# Mutating a nanobody against a DUF2555 protein

A glutamate projects from one of the target's helices, a negative charge among alanine, isoleucine and leucine neighbors. It lies in the site a nanobody (VHH) is designed to recognize on a DUF2555 domain-containing protein from Oscillatoriales, whose sequence here may be a single domain.

Target: MGATTISTRDITSMTEADIEKLAIRLELDDYTDPFEGLNDWHLLRAIAFRRPELVEPYIYLLDLQPYDEG

Starting nanobody: QVQLQESGGGLVQAGSSLRLACAATGSTSSINAIGWYRQAPGKQRGMVAIILSTGGTGYADSVKGRFTISRDNAKNTVYLQMNSLKPEDTATYYCHARVYVRSGGYSATYDYWGQGTQVTVSS

Predicted starting complex, target first:
Amino acid sequence: MGATTISTRDITSMTEADIEKLAIRLELDDYTDPFEGLNDWHLLRAIAFRRPELVEPYIYLLDLQPYDEG
Amino acid sequence: QVQLQESGGGLVQAGSSLRLACAATGSTSSINAIGWYRQAPGKQRGMVAIILSTGGTGYADSVKGRFTISRDNAKNTVYLQMNSLKPEDTATYYCHARVYVRSGGYSATYDYWGQGTQVTVSS
Repeated sequence: MGATTISTRDITSMTEADIEKLAIRLELDDYTDPFEGLNDWHLLRAIAFRRPELVEPYIYLLDLQPYDEG
Repeated sequence: QVQLQESGGGLVQAGSSLRLACAATGSTSSINAIGWYRQAPGKQRGMVAIILSTGGTGYADSVKGRFTISRDNAKNTVYLQMNSLKPEDTATYYCHARVYVRSGGYSATYDYWGQGTQVTVSS
């Protein structure tokens, strides 16, 4: 699915609710396809770069995902 | 440090409701996510429900529509309202809290677990 390309406009249009849903998906870590989890992790990272104020409560997820490396 | 104490488990009939509570003490303002896992004998521990410090909630598909997680910040307590219970919900339910620390160029994640409360649902 080529629609997963992250653009500046996509990030700029995301609301607090969108980012919260993303964080919940990452916390649940109930991905059938592990690459979906990796895509969500990269999306969160891209948002953190462009709009860090929106992701501050969720930044810890960038240190956890995609799996506990120990 | 965070300490978690679960309560509210028991033996109930299928179709019944139970409400679990998880009382948190210690450095509770540092909790980024708190929620519930469950483990049946011979099974892996699985996520049930979470609530983020921001108030967002998430649920495993097997409990959506039947379970509701909520938080009382004044009491530092998280609740799991479990409705329409099924025998498949039988498990030990564990409260879990995630704390993230970032200071001086380092970061660490800490996971805290309660001792568990048993929920048994008979048919």

Numbering is sequential along each chain, not an antibody scheme. Structures and binding effects alike are model predictions, and experiments might disagree.

That glutamate is target E27, and binder R98, in CDR3, forms a salt bridge with it. The rest of CDR3 covers target I59, Y60, D63 and L64. CDR2 faces target E20, I24 and L28 on E27's helix, plus loop residues P57 and Y58. Mutations are always in the binder, and each mutant is built on and compared with the best design so far.

## L52F, T54Y, G55Y

In CDR2, L52 rests on target I24 and Y58, T54 hydrogen-bonds to target E20 and Y58, and G55 grazes E20. Once these mutations are adopted, the binder is predicted to bind far more loosely. No reliable pose emerges, so the new contacts are unknown. Three aromatic rings may overcrowd this short loop.

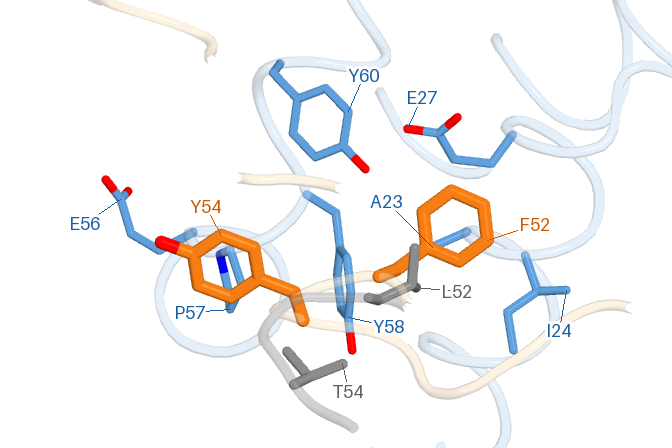
T54Y and L52F overlaid on the earlier pose near target I24, P57 and Y58, with old side chains gray, new ones orange and target residues blue. Each close-up shows one of several predicted models, with close polar atoms joined by dashes; a bond that most other predictions lack is treated as absent in the text.

## G58Y, R98K, Y100F

Binder G58 skims target I24 and L28, R98 pairs with target E27, and Y100 hydrogen-bonds to target D63. Predicted binding, given these mutations, drops sharply, with no dependable pose. Lysine keeps the charge but offers fewer hydrogen-bonding geometries, and phenylalanine lacks the hydroxyl. Either could matter, as could the bulk replacing glycine.

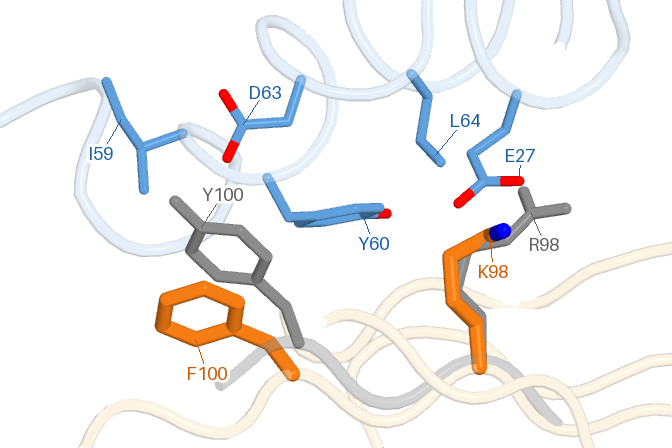
Y100F and R98K overlaid on the earlier pose near target E27, Y60 and D63.

## G55Y, G58L, Y100S, T109Y

Both glycines lightly touch the target's helix, Y100 lies against target I59 and Y60, and T109 meets target L64. This mutant will presumably bind much more weakly than the best design so far. Its placement is uncertain. Glycine allows backbone angles that other residues resist, so replacing two may distort CDR2.

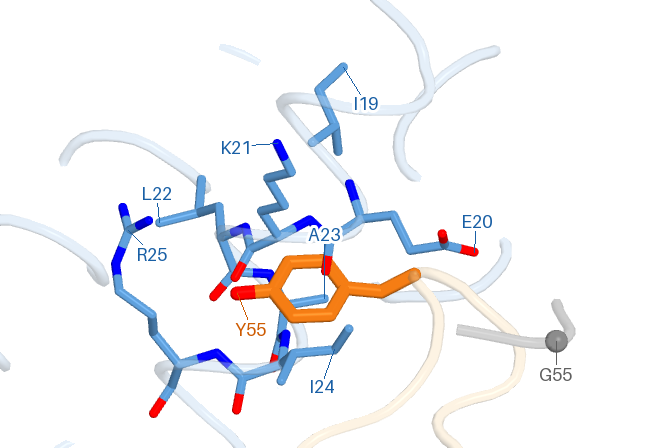
G55Y overlaid on the earlier pose near target E20, K21 and I24.

## L52I, T54D, T57V, R98I

L52 contacts target I24 and Y58, T54 bonds to target E20 and Y58, T57 brushes I24, and R98 bridges to target E27. With these mutations, modelled binding is far looser and the pose unresolved. Charge is a plausible cause: the mutant removes a positive partner for E27 and adds an acid near E20.

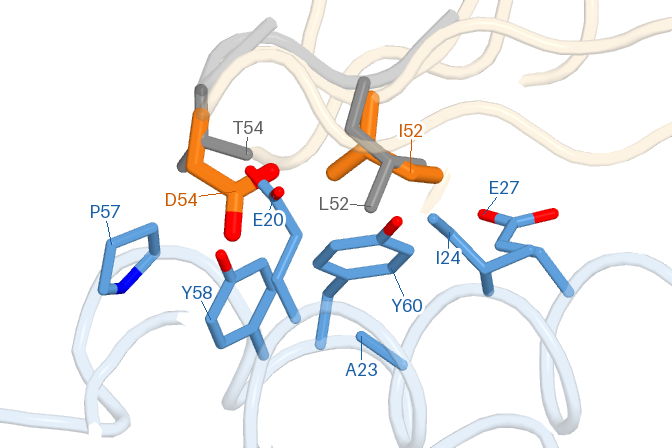
L52I and T54D overlaid on the earlier pose near target E20, I24 and Y58.

## T54Y, G55L, G58A, R98W

T54 bonds to target E20 and Y58, the glycines skim the target's helix, and R98 touches target E27, Y60 and L64. Computed binding falls steeply, and no trustworthy complex forms. Tryptophan cannot supply a salt bridge, though the three CDR2 mutations may also contribute.

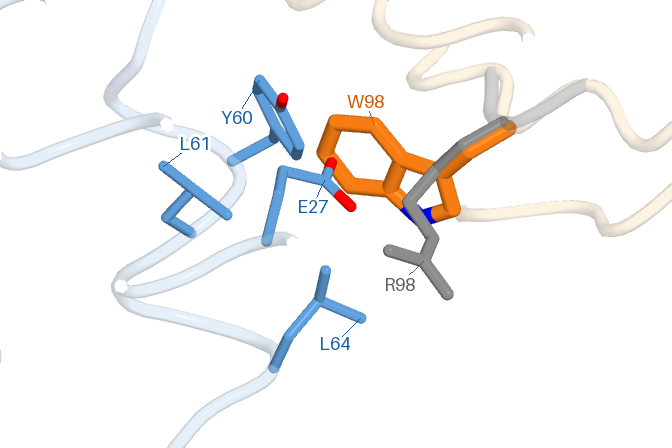
R98W overlaid on the earlier pose near target E27, Y60 and L64.

## I34M, R102S, S107Y, A108D

I34 and A108 make no lasting target contact, R102 grazes target I59, and S107 hydrogen-bonds to target D63. Expect much weaker binding than the best design so far, again without a reliable pose. Losing an arginine and gaining an aspartate may suit this acidic site poorly.

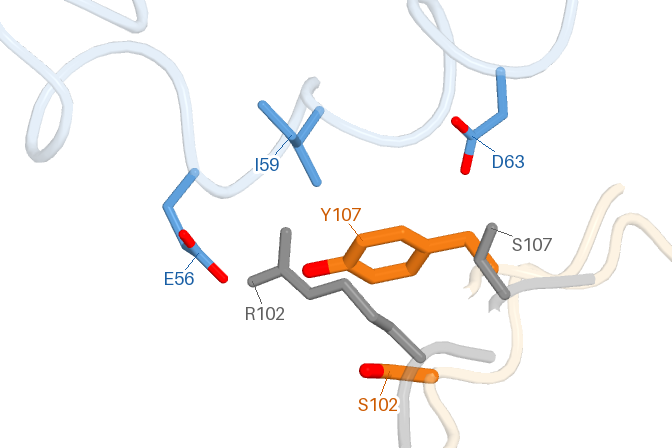
S107Y and R102S overlaid on the earlier pose near target I59 and D63.

## N32M, T54V, T109W

N32, in CDR1, leans on target Y60, T54 bonds to target E20 and Y58, and T109 touches target L64. Once mutated, the binder is predicted to hold the target far more loosely. The pose is doubtful, and the known contacts do not identify a cause.

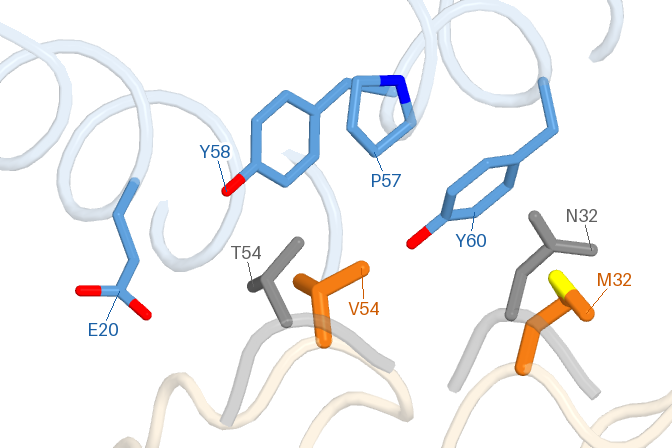
T54V and N32M near target E20, Y58 and Y60.

## G58L, Y100N, S107N

Binder G58 sits just beside target I24 and L28, while Y100 and S107 both hydrogen-bond to target D63. Modelled binding drops greatly, with no convincing pose. Asparagine can donate hydrogen bonds but has a different reach, and the leucine may crowd the target's helix.

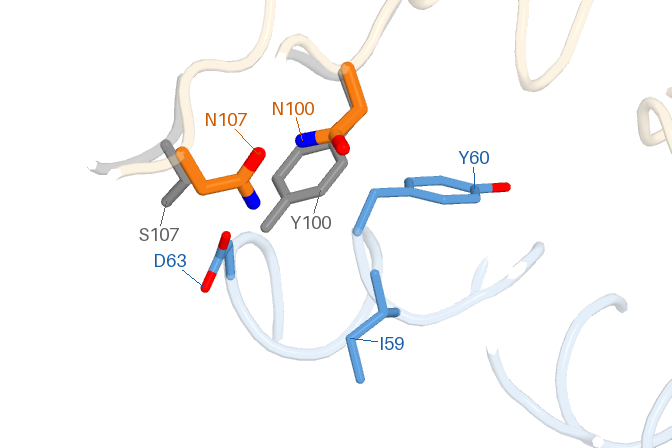
Y100N and S107N overlaid on the earlier pose near target Y60 and D63.

## G56A, Y100H, T109Y

G56 hydrogen-bonds through its backbone to target E20. Y100 lies on target I59 and Y60 and bonds to D63, and T109 touches target L64. This mutant will presumably bind far more strongly, and it becomes the best design so far.

The pose shifts. H100 hydrogen-bonds to target E27 and nestles against Y60 and L64, A56 rests on target E20, and Y109 keeps the L64 contact. R98 gains a bond to E27's backbone, L52 reaches E27, and R102 meets target D63. In exchange, T54 loses its E20 bond, and I50 and R98 stop packing against E27.

Histidine's compact polar ring plausibly suits an acid surrounded by hydrophobic side chains. The three mutations arrive together, however, so none can take sole credit.

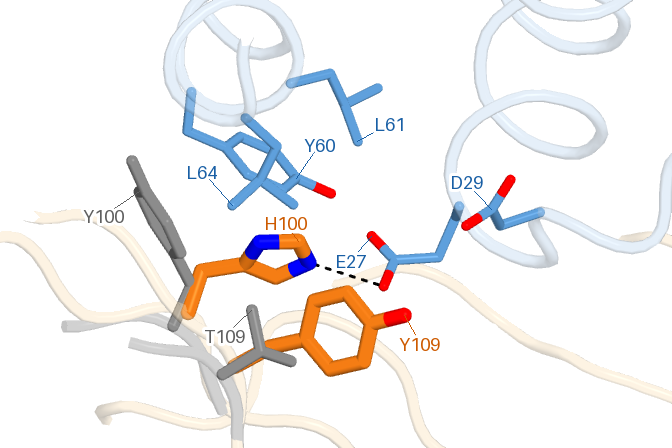
Y100H and T109Y near target E27, Y60 and L64, with the old binder overlaid on the new pose.

## T28I, S30N, T54G, S107Y

Binder T28 and S30 have no steady target contact. T54 touches target P57 and bonds to Y58, while S107 bonds to the backbone of target D63. With these mutations, the binder is predicted to bind more tightly, and all four carry forward.

Y107 lies across target D63 and L64. G54 and A56 both make backbone hydrogen bonds to target Y58, and A56 also presses against it. R102 loses its packing against D63, and binder I28 and N30 stay clear of the target. Removing threonine's side chain may let CDR2 settle closer, while the tyrosine covers more nonpolar surface than serine could.

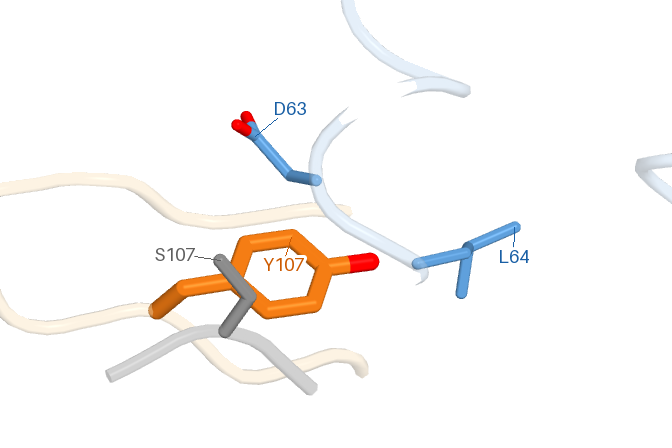
S107Y near target D63 and L64.

## G54T, A56G, H100Y, Y107S

These mutations restore four starting residues. Beforehand, G54 and A56 bond to target Y58, H100 bonds to target E27, and Y107 covers target D63 and L64. Predicted binding drops sharply.

T54 regains its bond to target E20, but the backbone bonds to Y58 vanish. Y100 touches only target Y60, and S107 makes no steady contact. The four replaced residues evidently matter as a group, since keeping Y109 does not preserve the gain.

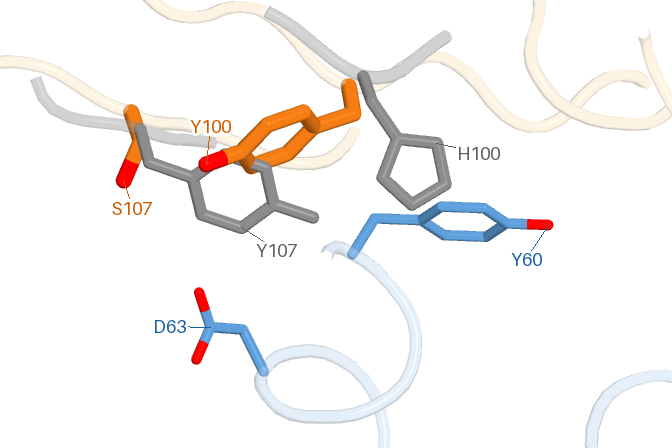
H100Y and Y107S near target Y60 and D63, with the old binder overlaid on the new pose.

## A33V, S53A, G55E, R102E

A33 touches target E27, S53 grazes target P57 and Y60, G55 skims target E20 and Y58, and R102 forms a salt bridge with target D63. This mutant will presumably bind far more weakly, and it has no reliable pose. Repulsion is a likely contributor, with new glutamates near E20 and D63.

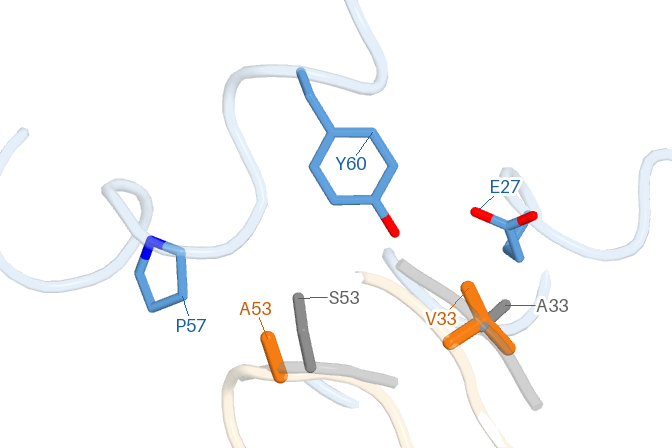
A33V and S53A near target E27, P57 and Y60.

## I34M, G55S, H100Y, S103Y

I34 and S103 lack steady target contacts, G55 brushes target E20 and Y58, and H100 bonds to target E27. Once these mutations are adopted, modelled binding is much looser.

Y100 bonds to target D63 and keeps Y60, but loses E27 and L64. M34 and Y103 gain no contacts, and S55 only grazes target Y58. This points toward histidine's importance, although the other mutations could affect loop shape.

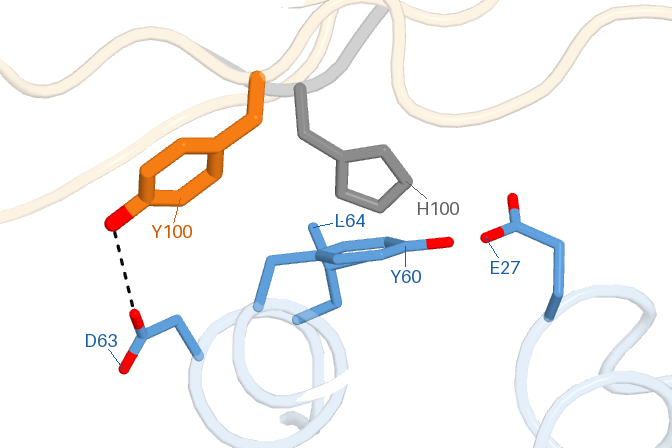
H100Y near target E27, Y60, D63 and L64.

## G55L, T57K, G58A, Y107W

G55 skims target E20 and Y58, binder T57 and G58 brush target I24, and Y107 spans target D63 and L64. Computed binding falls a long way.

W107 touches D63 but loses L64. A58 now rests on I24 while binder I50 leaves it, and L55 and K57 make only glancing contacts. A new backbone bond from N32 to target Y60 does not compensate. The larger residues seem to displace existing packing.

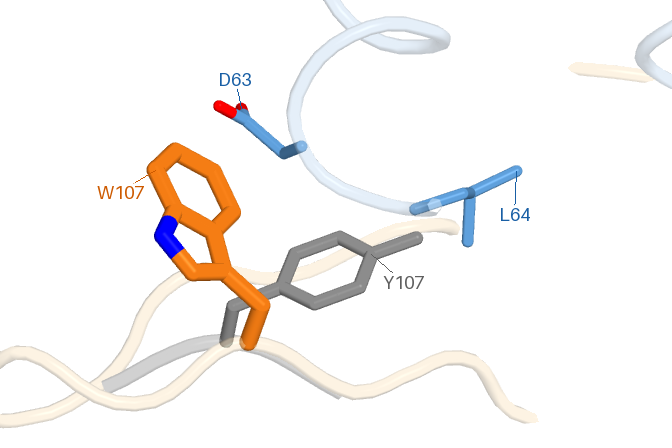
Y107W near target D63 and L64.

## I50M, R98Q, Y107R

I50 rests on target I24, R98 holds target E27 by side chain and backbone, and Y107 covers target D63 and L64. This mutant is expected to bind much more weakly, and its pose is unresolved. Glutamine forfeits the salt bridge, and an arginine near D63 may be a poor substitute for a flat ring.

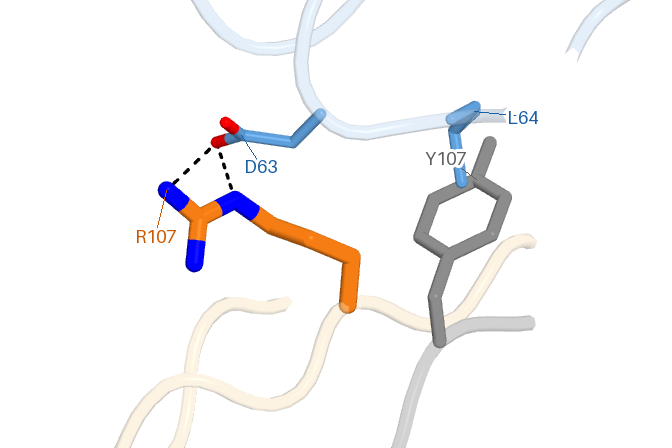
Y107R near target D63 and L64.

## N32G, G55A, G58E, R102F

N32 touches target Y60, the glycines skim target E20, I24 and Y58, and R102 pairs with target D63. With these mutations, predicted binding is far looser, with no dependable pose. Phenylalanine cannot pair with D63, and the new glutamate would face a hydrophobic patch.

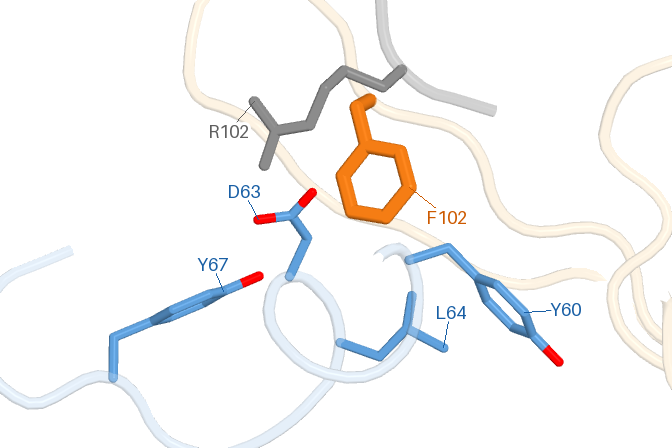
R102F near target Y60, D63 and L64.

## S53A, G54T, H100Y, R102S

S53 grazes target P57 and Y60, G54 bonds to target Y58, H100 to target E27, and R102 to target D63. Modelled binding drops heavily, and the pose is uncertain. Disturbing three polar anchors at once is the probable reason.

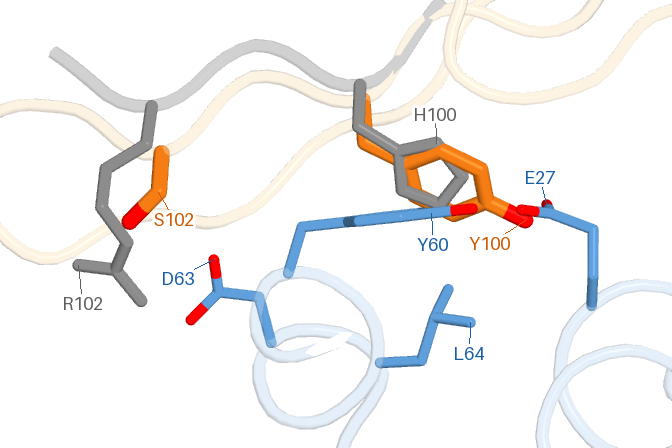
H100Y and R102S overlaid on the earlier pose near target E27, Y60 and D63.

## A33S, L52I, T57V, Y107W

A33 touches target E27, L52 contacts target A23, I24, E27 and Y58, T57 brushes I24, and Y107 spans target D63 and L64. This mutant will presumably bind far more weakly than the best design so far.

I52 and V57 keep the same neighbors, S33 gains a hydrogen bond to E27, Y109 gains one to target D29, and S53 meets target Y60. But both backbone bonds to Y58 and the R98 salt bridge disappear, and W107 again misses L64. The new contacts apparently cannot replace these.

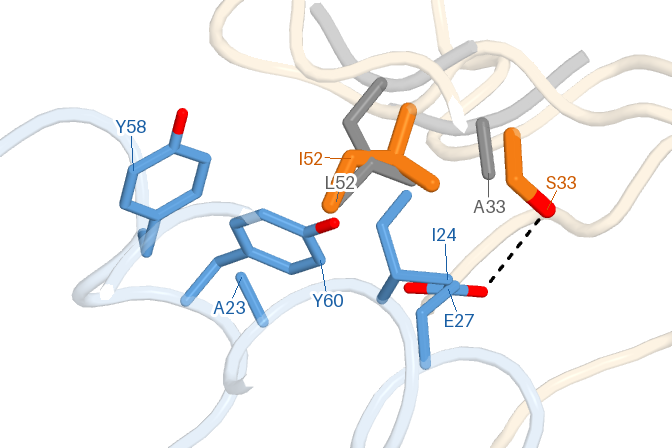
L52I and A33S near target I24, E27 and Y58.

## What this target wants

The best design overall carries T28I, S30N, T54G, G56A, Y100H, S107Y and T109Y. It is predicted to bind far better than the start, with a confidently modelled interface.

Final nanobody: QVQLQESGGGLVQAGSSLRLACAATGSISNINAIGWYRQAPGKQRGMVAIILSGGATGYADSVKGRFTISRDNAKNTVYLQMNSLKPEDTATYYCHARVHVRSGGYYAYYDYWGQGTQVTVSS

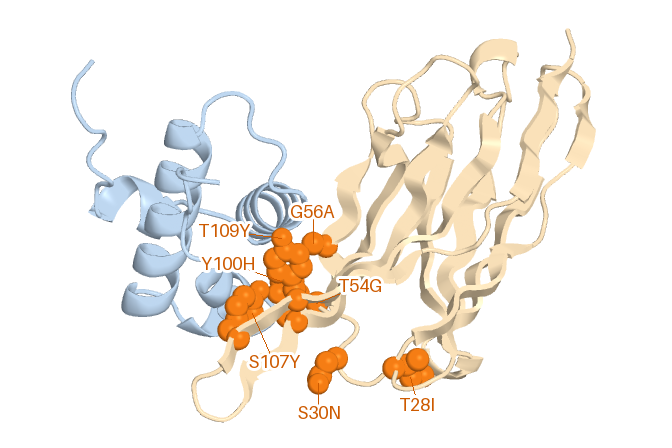
The final complex, target pale blue and binder pale orange, with side chains that differ from the start as orange spheres.

The predictions favor positive or hydrogen-bonding partners for the target's acids: binder R98 and H100 at E27, and R102 at D63. They favor aliphatic side chains at binder 47, 50 and 52 over the target's A23, I24 and L28 patch, and tyrosines at 107 and 109 against target L64. In CDR2, small G54 and A56 appear to bring the backbone within bonding distance of target Y58.

The predictions disfavor added acids, losing either interface arginine, tyrosine at 100, tryptophan at 107, and side chains in place of binder G55 or G58. Every mutant combines several mutations, so these preferences are inferences from combinations, and no position is tested alone.